# Substitutions in a minibinder against the methyltransferase RsmD

The target is the 16S rRNA (guanine(966)-N(2))-methyltransferase RsmD from Spirochaetales.

Target sequence: MRITGGRYLNRTVLFPKSGPGGSIRPSMDRMRQSIFNILGDLSGCSFLDLFAGSGIIGLEAASRGAEPVVLVEKDRHKRETVLKNLSWVETDIKLYSVPAESFVARCTDRFNIIFLDPPFRYGYKDDLVRRILDRKLLKEEGLLLIHHPKQEDWPESFPGCPRRDTRRYGQSVVEIYAFSAT

Starting binder: MFSDDDDENYQVIIQVRFPNFVLFAIFSNGKLKDKKFFGDNATEEEKEKAIQKAKEEYKEYLKKYKQ

Folding the sequences together gives this model.
Amino acid sequence: MRITGGRYLNRTVLFPKSGPGGSIRPSMDRMRQSIFNILGDLSGCSFLDLFAGSGIIGLEAASRGAEPVVLVEKDRHKRETVLKNLSWVETDIKLYSVPAESFVARCTDRFNIIFLDPPFRYGYKDDLVRRILDRKLLKEEGLLLIHHPKQEDWPESFPGCPRRDTRRYGQSVVEIYAFSAT
Amino acid sequence: MFSDDDDENYQVIIQVRFPNFVLFAIFSNGKLKDKKFFGDNATEEEKEKAIQKAKEEYKEYLKKYKQ
Repeated sequence: MRITGGRYLNRTVLFPKSGPGGSIRPSMDRMRQSIFNILGDLSGCSFLDLFAGSGIIGLEAASRGAEPVVLVEKDRHKRETVLKNLSWVETDIKLYSVPAESFVARCTDRFNIIFLDPPFRYGYKDDLVRRILDRKLLKEEGLLLIHHPKQEDWPESFPGCPRRDTRRYGQSVVEIYAFSAT
Repeated sequence: MFSDDDDENYQVIIQVRFPNFVLFAIFSNGKLKDKKFFGDNATEEEKEKAIQKAKEEYKEYLKKYKQ
């Protein structure tokens, strides 16, 4: 796959062997391009990519000016591929090889944008979001984005964090929640 | 209850960039667990220098984020 915009436009992002059933559909490129067009210029923004996979979401953010970018991916089988993708990047990007819930429990940094793309079988999505908010990982005026399959229902709000937008891309949905201190 | 321990599942990756290569040094529990080099024509001396820089940076990380 290739980065869809910004300073790293058209750079190749290698994917870990996700098997033939992995997403090869053009809709994933359109989803990423659409979401990052909505987000716009990310200069001055810190970005957290939970469940990072190949790192492509964090790299799209970095390409549009986000720094620092933090990637969290627990699967160490994917790590060499992720590090190859990071090897050519000039942006300050860090990788944590930990479960997302462990990262959230220990993190002392705060982010302007937090992106969650949990795997289909991840059973604690709501609890993870609530912990992110309780531990104040999201800065004021920050955005929390959640990619989920269309069959899942997500609430209109979390405490202090109402849903701002819902974007649909075939079987994929991205919810955008905005932290509201007021 | 989360332990602030040394869980082998919490690994920090420190990167050290030279003009011709990059080192990613994987740390857990105060120890270097693995290292990955990407790039061209790094000498063994350059690789060792990068490893020492990564160890120094990890010490600074631990000082900064142990509080």

Every complex described here is a computed model, and every binding outcome is a prediction rather than a measurement.

Design 1. The substitution is Phe24Ile, in the binder's second strand, where the phenylalanine rests against the target's helical residues Leu83, Leu86 and Ser87. Predicted binding is greatly reduced relative to the starting binder, which remains the parent. No reliable pose emerges. Isoleucine is also hydrophobic, but it is shorter and branched near the backbone, so it probably cannot cover the leucines as a flat ring does.

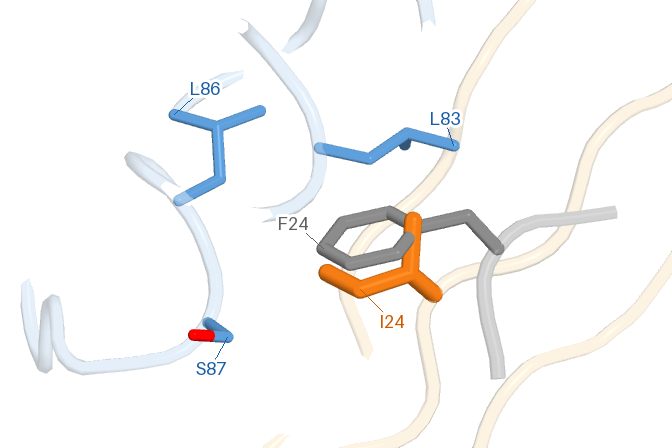
Phe24Ile beside target Leu83, Leu86 and Ser87, with the old side chain in gray, the new one in orange and target residues in blue. Each close-up shows one of several predicted models, with close polar atoms joined by dashes; the text follows the consensus of the predictions, so the two can differ.

Design 2. Phe2Ile/Phe18Tyr alters the binder's N-terminal loop and first strand, at residues that make no consistent contact with the target. Predicted binding is essentially unchanged, and the parent stays. Neither new side chain engages the target, which likely explains the tolerance.

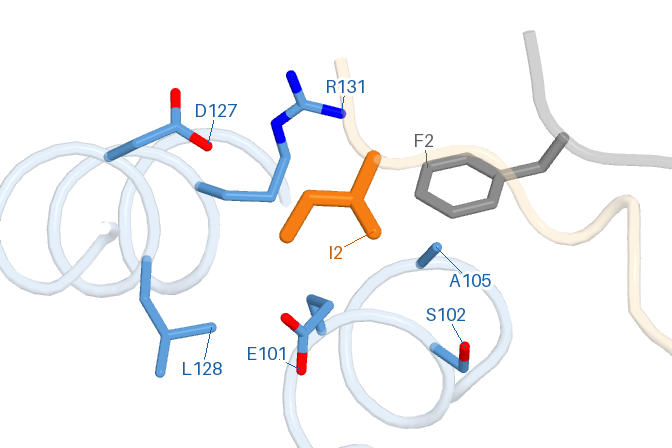
Phe2Ile with target Glu101, Ser102, Ala105, Asp127, Leu128 and Arg131, the old binder superimposed on the new pose.

Design 3. Phe24Gly removes the side chain that lies on target Leu83, Leu86 and Ser87. By the model, this design is far less likely to bind, and it is dropped. Its placement on the target is uncertain. Glycine offers no packing surface and may also loosen the strand. Together with design 1, this suggests that position 24 needs a large, probably aromatic, side chain.

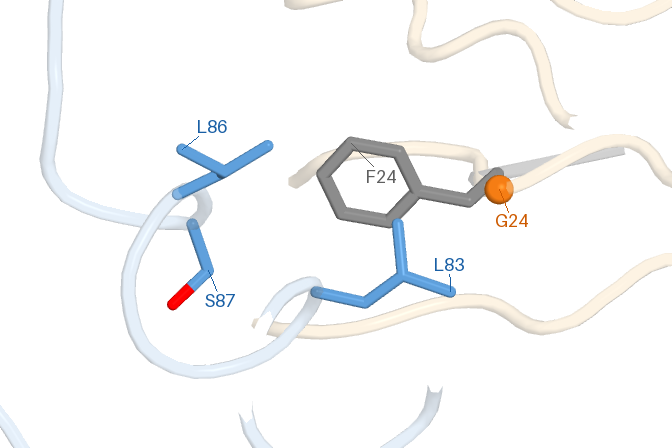
Phe24Gly with target Leu83, Leu86 and Ser87.

Design 4. Asp4Glu lengthens an acidic residue of the binder's N-terminal loop that only grazes target Arg106. The design is about as likely to bind as the parent, by the model, and is not kept. Glu4 finds no lasting partner, so the extra reach appears to add nothing.

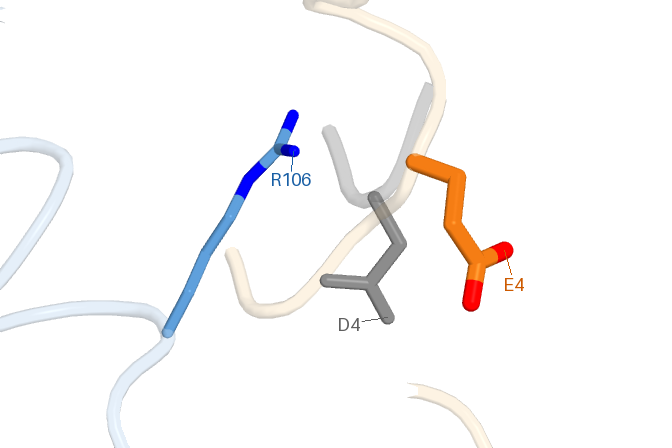
Asp4Glu near target Arg106.

Design 5. Tyr10Ile/Phe38Val replaces two aromatic binder residues. Tyr10, in the loop before the first strand, lies against target Tyr96, Val98, Ser102 and Arg106, while Phe38, in the third strand, covers Leu83, Lys84 and Ser87. A much weaker binder is expected, so the parent stands. The model yields no dependable pose. Both substitutions shrink a broad packing surface, and either could be responsible.

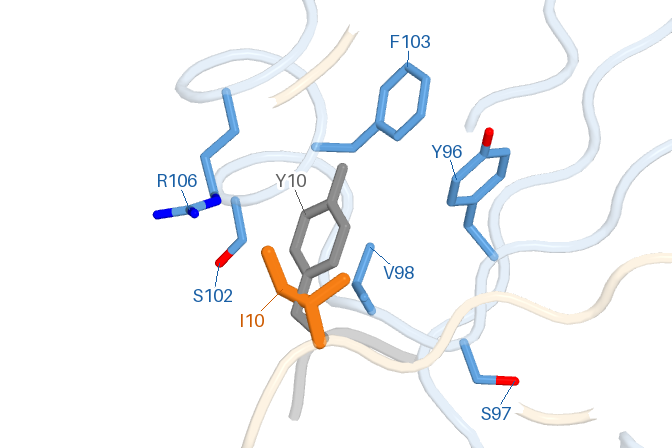
Tyr10Ile with target Tyr96, Ser97, Val98, Ser102, Phe103 and Arg106.

Design 6. Tyr10Phe/Val22Gly takes the hydroxyl from that same tyrosine and removes a second-strand side chain that touches target Ser87. Predicted binding is reduced, and neither substitution is retained. With no trustworthy pose, the cause is open: the hydroxyl may matter, or glycine may destabilize the binder's sheet.

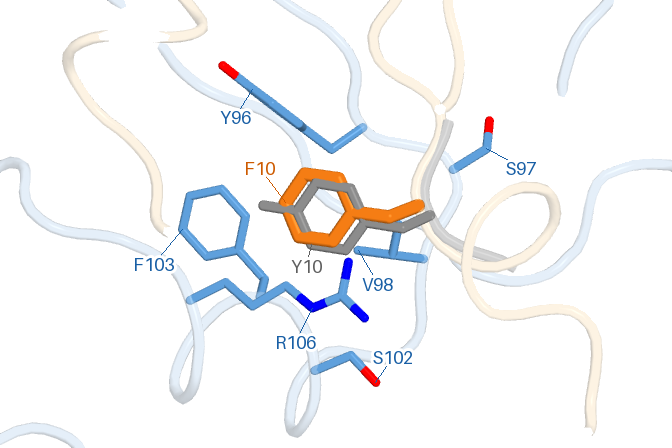
Tyr10Phe with target Tyr96, Ser97, Val98, Ser102, Phe103 and Arg106.

Design 7. In Gln15Lys/Tyr65Lys, the first-strand glutamine only brushes target Thr91 and Ile93, and the tyrosine, in the binder's helix, only brushes Thr108. This design is more likely to bind, by the model, and becomes the parent. Lys15 hydrogen-bonds to the backbone of target Val89 and Thr91, whereas Lys65 scarcely reaches Arg106. Elsewhere, binder Tyr10 gains contact with Phe103, Arg17 loses its hydrogen bond to Leu86, and Val22 leaves Ser87. A long, positively charged donor suits a loop's exposed carbonyls, making Lys15 the likelier contributor, although it is not tested alone.

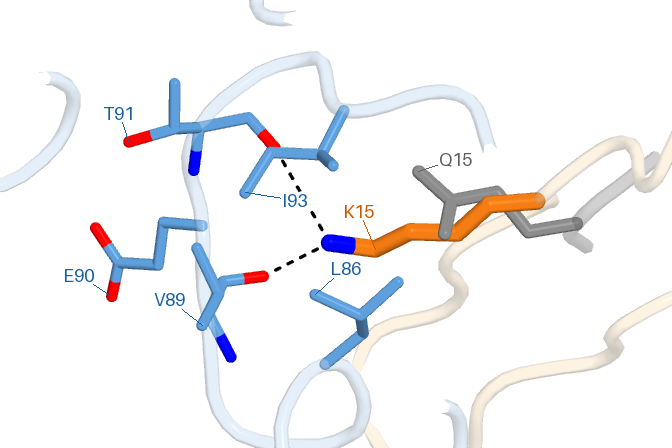
Gln15Lys with target Leu86, Val89, Glu90, Thr91 and Ile93.

Design 8. Next comes Tyr10Gln/Arg17Lys. In the parent, Tyr10 sits against target Tyr96, Val98, Ser102, Phe103 and Arg106, and first-strand Arg17 lightly touches Val89 and Glu90. Predicted binding is sharply reduced, and the pair is discarded. No convincing pose is found. Losing the ring from a largely nonpolar patch is a plausible cause, but the lysine may contribute.

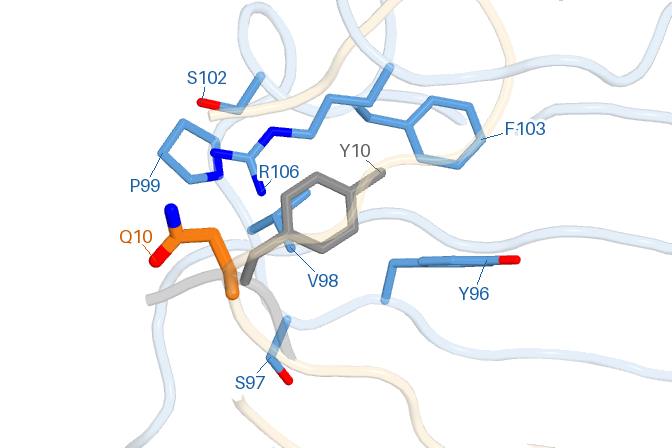
Tyr10Gln, superimposed on the parent's pose, with target Tyr96, Ser97, Val98, Pro99, Ser102, Phe103 and Arg106.

Design 9. Gln11Asn/Ile13Glu changes the stretch of binder that pairs with a target strand. Gln11 hydrogen-bonds to target Arg76 and Arg79 and pairs backbone to backbone with Ser97. Ile13 pairs likewise with Leu95 and leans on Leu95 and Arg79. The design is expected to be a far weaker binder and is set aside. The model cannot place it with confidence. Asparagine may be too short for the arginines, and glutamate would put a charge against a leucine, but these effects cannot be separated.

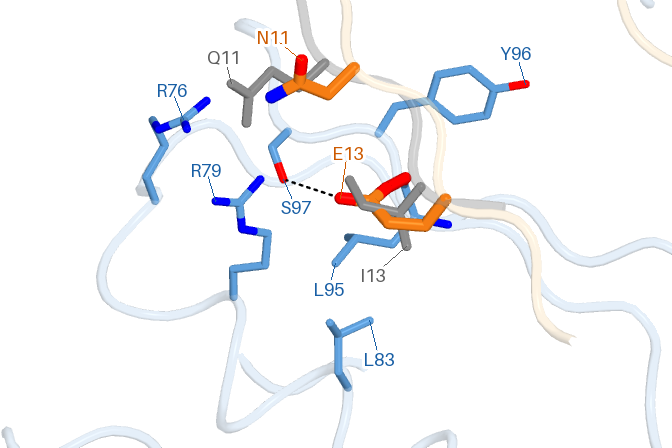
Gln11Asn/Ile13Glu with target Arg76, Arg79, Leu83, Leu95, Tyr96 and Ser97.

Design 10. Lys15Phe/Glu57Met replaces the lysine bonded to the backbone of target Val89 and Thr91, along with a glutamate in the binder's helix that has no regular target contact. By the model, binding is much less likely, and the parent is retained. The pose is unresolved. A phenyl ring cannot donate the lysine's hydrogen bonds, which fits the reading of design 7, though Met57 could also affect the fold.

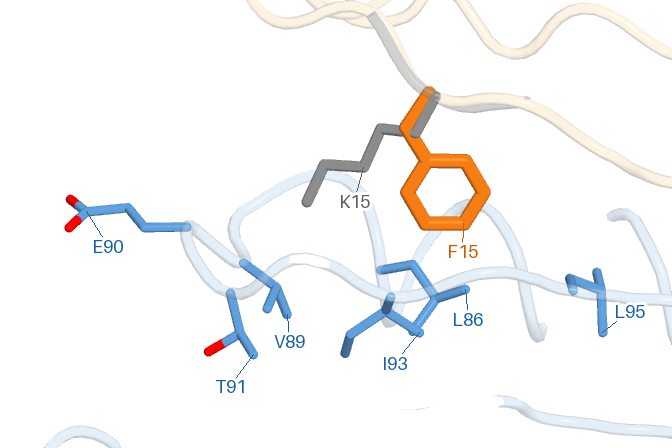
Lys15Phe with target Leu86, Val89, Glu90, Thr91, Ile93 and Leu95.

Design 11. Val12Ile/Ile13Val exchanges neighbors in the binder's first strand. Val12 rests on target Tyr96, and Ile13 on Arg79 and Leu95. Predicted binding is improved, making this the new parent. Ile12 still rests on Tyr96, while Val13 keeps the packing and backbone pairing with Leu95 but no longer touches Arg79. Both residues remain hydrophobic and suited to a strand. The fit may be subtly better, but the contacts do not explain the gain.

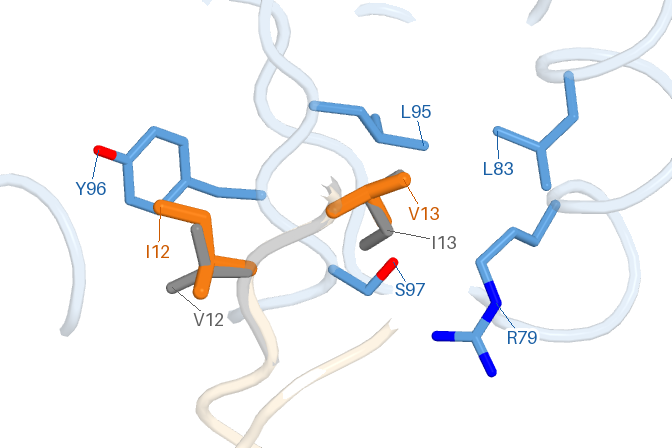
Val12Ile/Ile13Val with target Arg79, Leu83, Leu95, Tyr96 and Ser97.

Design 12. Gln11Leu puts a nonpolar side chain in place of the binder's amide that hydrogen-bonds to target Arg76 and Arg79. The model expects a weaker binder, so Gln11 stays. Leu11 preserves the backbone pairing with Ser97 and packs against that residue, but the bonds to the arginines disappear, as does the contact of binder Ile26 with Arg79. This single substitution suggests that the side chain's hydrogen bonds matter in addition to the strand pairing.

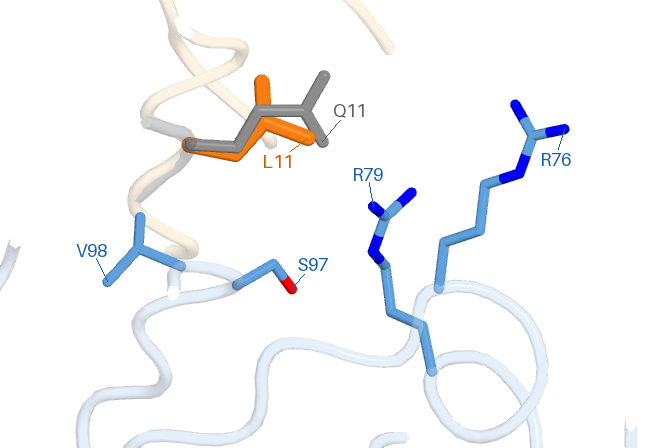
Gln11Leu with target Arg76, Arg79, Ser97 and Val98.

Design 13. Phe2Lys returns to the binder's N-terminal loop, where Phe2 lies against target Arg106 in the current parent. Predicted binding is much the same, and the parent is unchanged. Lys2 makes no persistent contact. As in design 2, the ring seems dispensable.

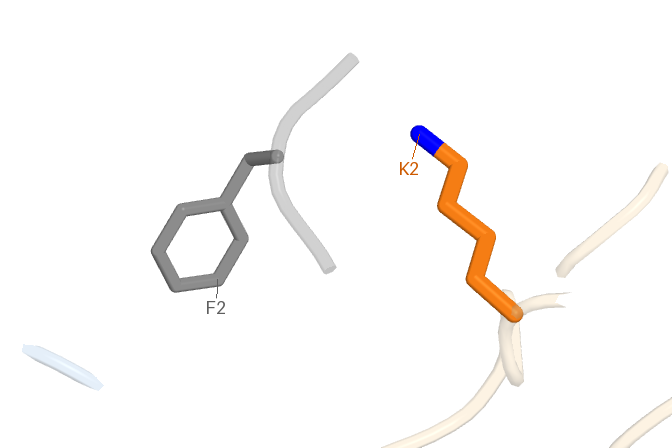
Phe2Lys, with the old binder superimposed on the new pose and no target residue near enough to draw.

Design 14. Phe2Trp/Tyr10His enlarges the binder's ring on target Arg106 and shrinks the one spanning Tyr96, Val98, Ser102, Phe103 and Arg106. The result is far less likely to bind, by the model, and is not carried forward. Trp2 settles against target Glu101, Tyr124 and Asp127, and binder Val22 regains Ser87. His10 touches Val98 and hydrogen-bonds to Arg106, but gives up Tyr96, Ser102 and Phe103. Since position 2 tolerates other substitutions, the smaller, more polar ring at position 10 is the likelier cause.

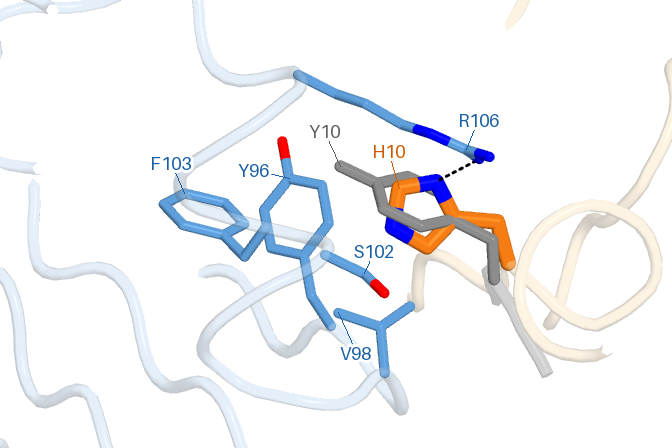
Tyr10His with target Tyr96, Val98, Ser102, Phe103 and Arg106.

Design 15. Asp5Ile replaces an acidic residue in the binder's N-terminal loop that makes only glancing contact with target Arg106. The design is expected to be a stronger binder, and the substitution is kept. Ile5 packs against Pro99 and Ser102, and its backbone hydrogen-bonds to Arg106. A nonpolar side chain on the proline probably helps anchor the loop.

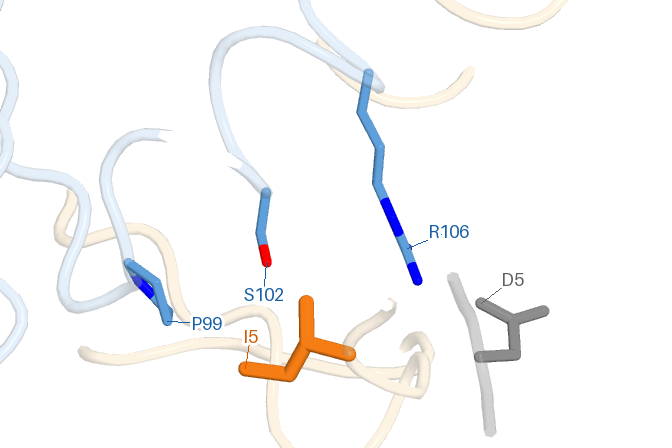
Asp5Ile with target Pro99, Ser102 and Arg106, the old binder superimposed on the new pose.

Design 15 is the best overall, carrying Asp5Ile/Val12Ile/Ile13Val/Gln15Lys/Tyr65Lys. Its predicted binding is greatly improved over the starting binder, and its interface is modeled with confidence.

Final binder: MFSDIDDENYQIVIKVRFPNFVLFAIFSNGKLKDKKFFGDNATEEEKEKAIQKAKEEYKEYLKKKKQ

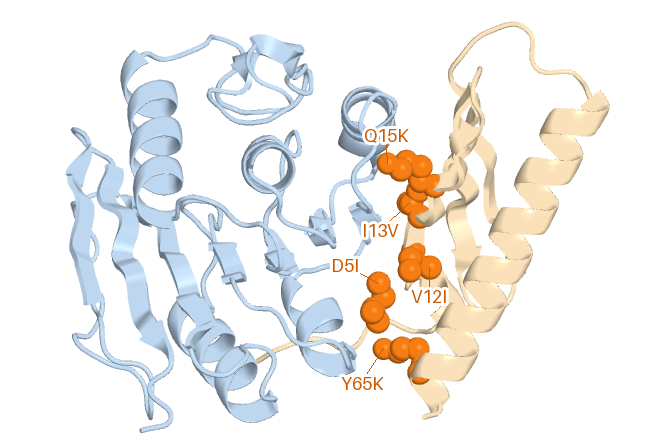
The final complex, with the target in pale blue, the binder in pale orange and side chains that differ from the start as orange spheres.

The predictions favor a binder that pairs its backbone with target Leu95 and Ser97, with branched hydrophobic residues at binder positions 12 and 13 against Tyr96 and Leu95. Large rings flank this pairing: Phe24 and Phe38 on the target helix around Leu83 and Ser87, and Tyr10 on the patch around Val98 and Phe103. Binder Ile5 adds nonpolar contact with Pro99. The favored polar residues are Gln11, facing target Arg76 and Arg79, and Lys15 and Arg17, donating hydrogen bonds to the target backbone around Val89.

The clearest things to avoid, by the model, are a smaller side chain at binder position 24 and a nonpolar one at position 11. Replacing Tyr10, shrinking Phe38, or placing an acid at 13 or a ring at 15 is also disfavored, though each is seen only alongside another substitution. Positions 2, 4 and 18 appear more tolerant.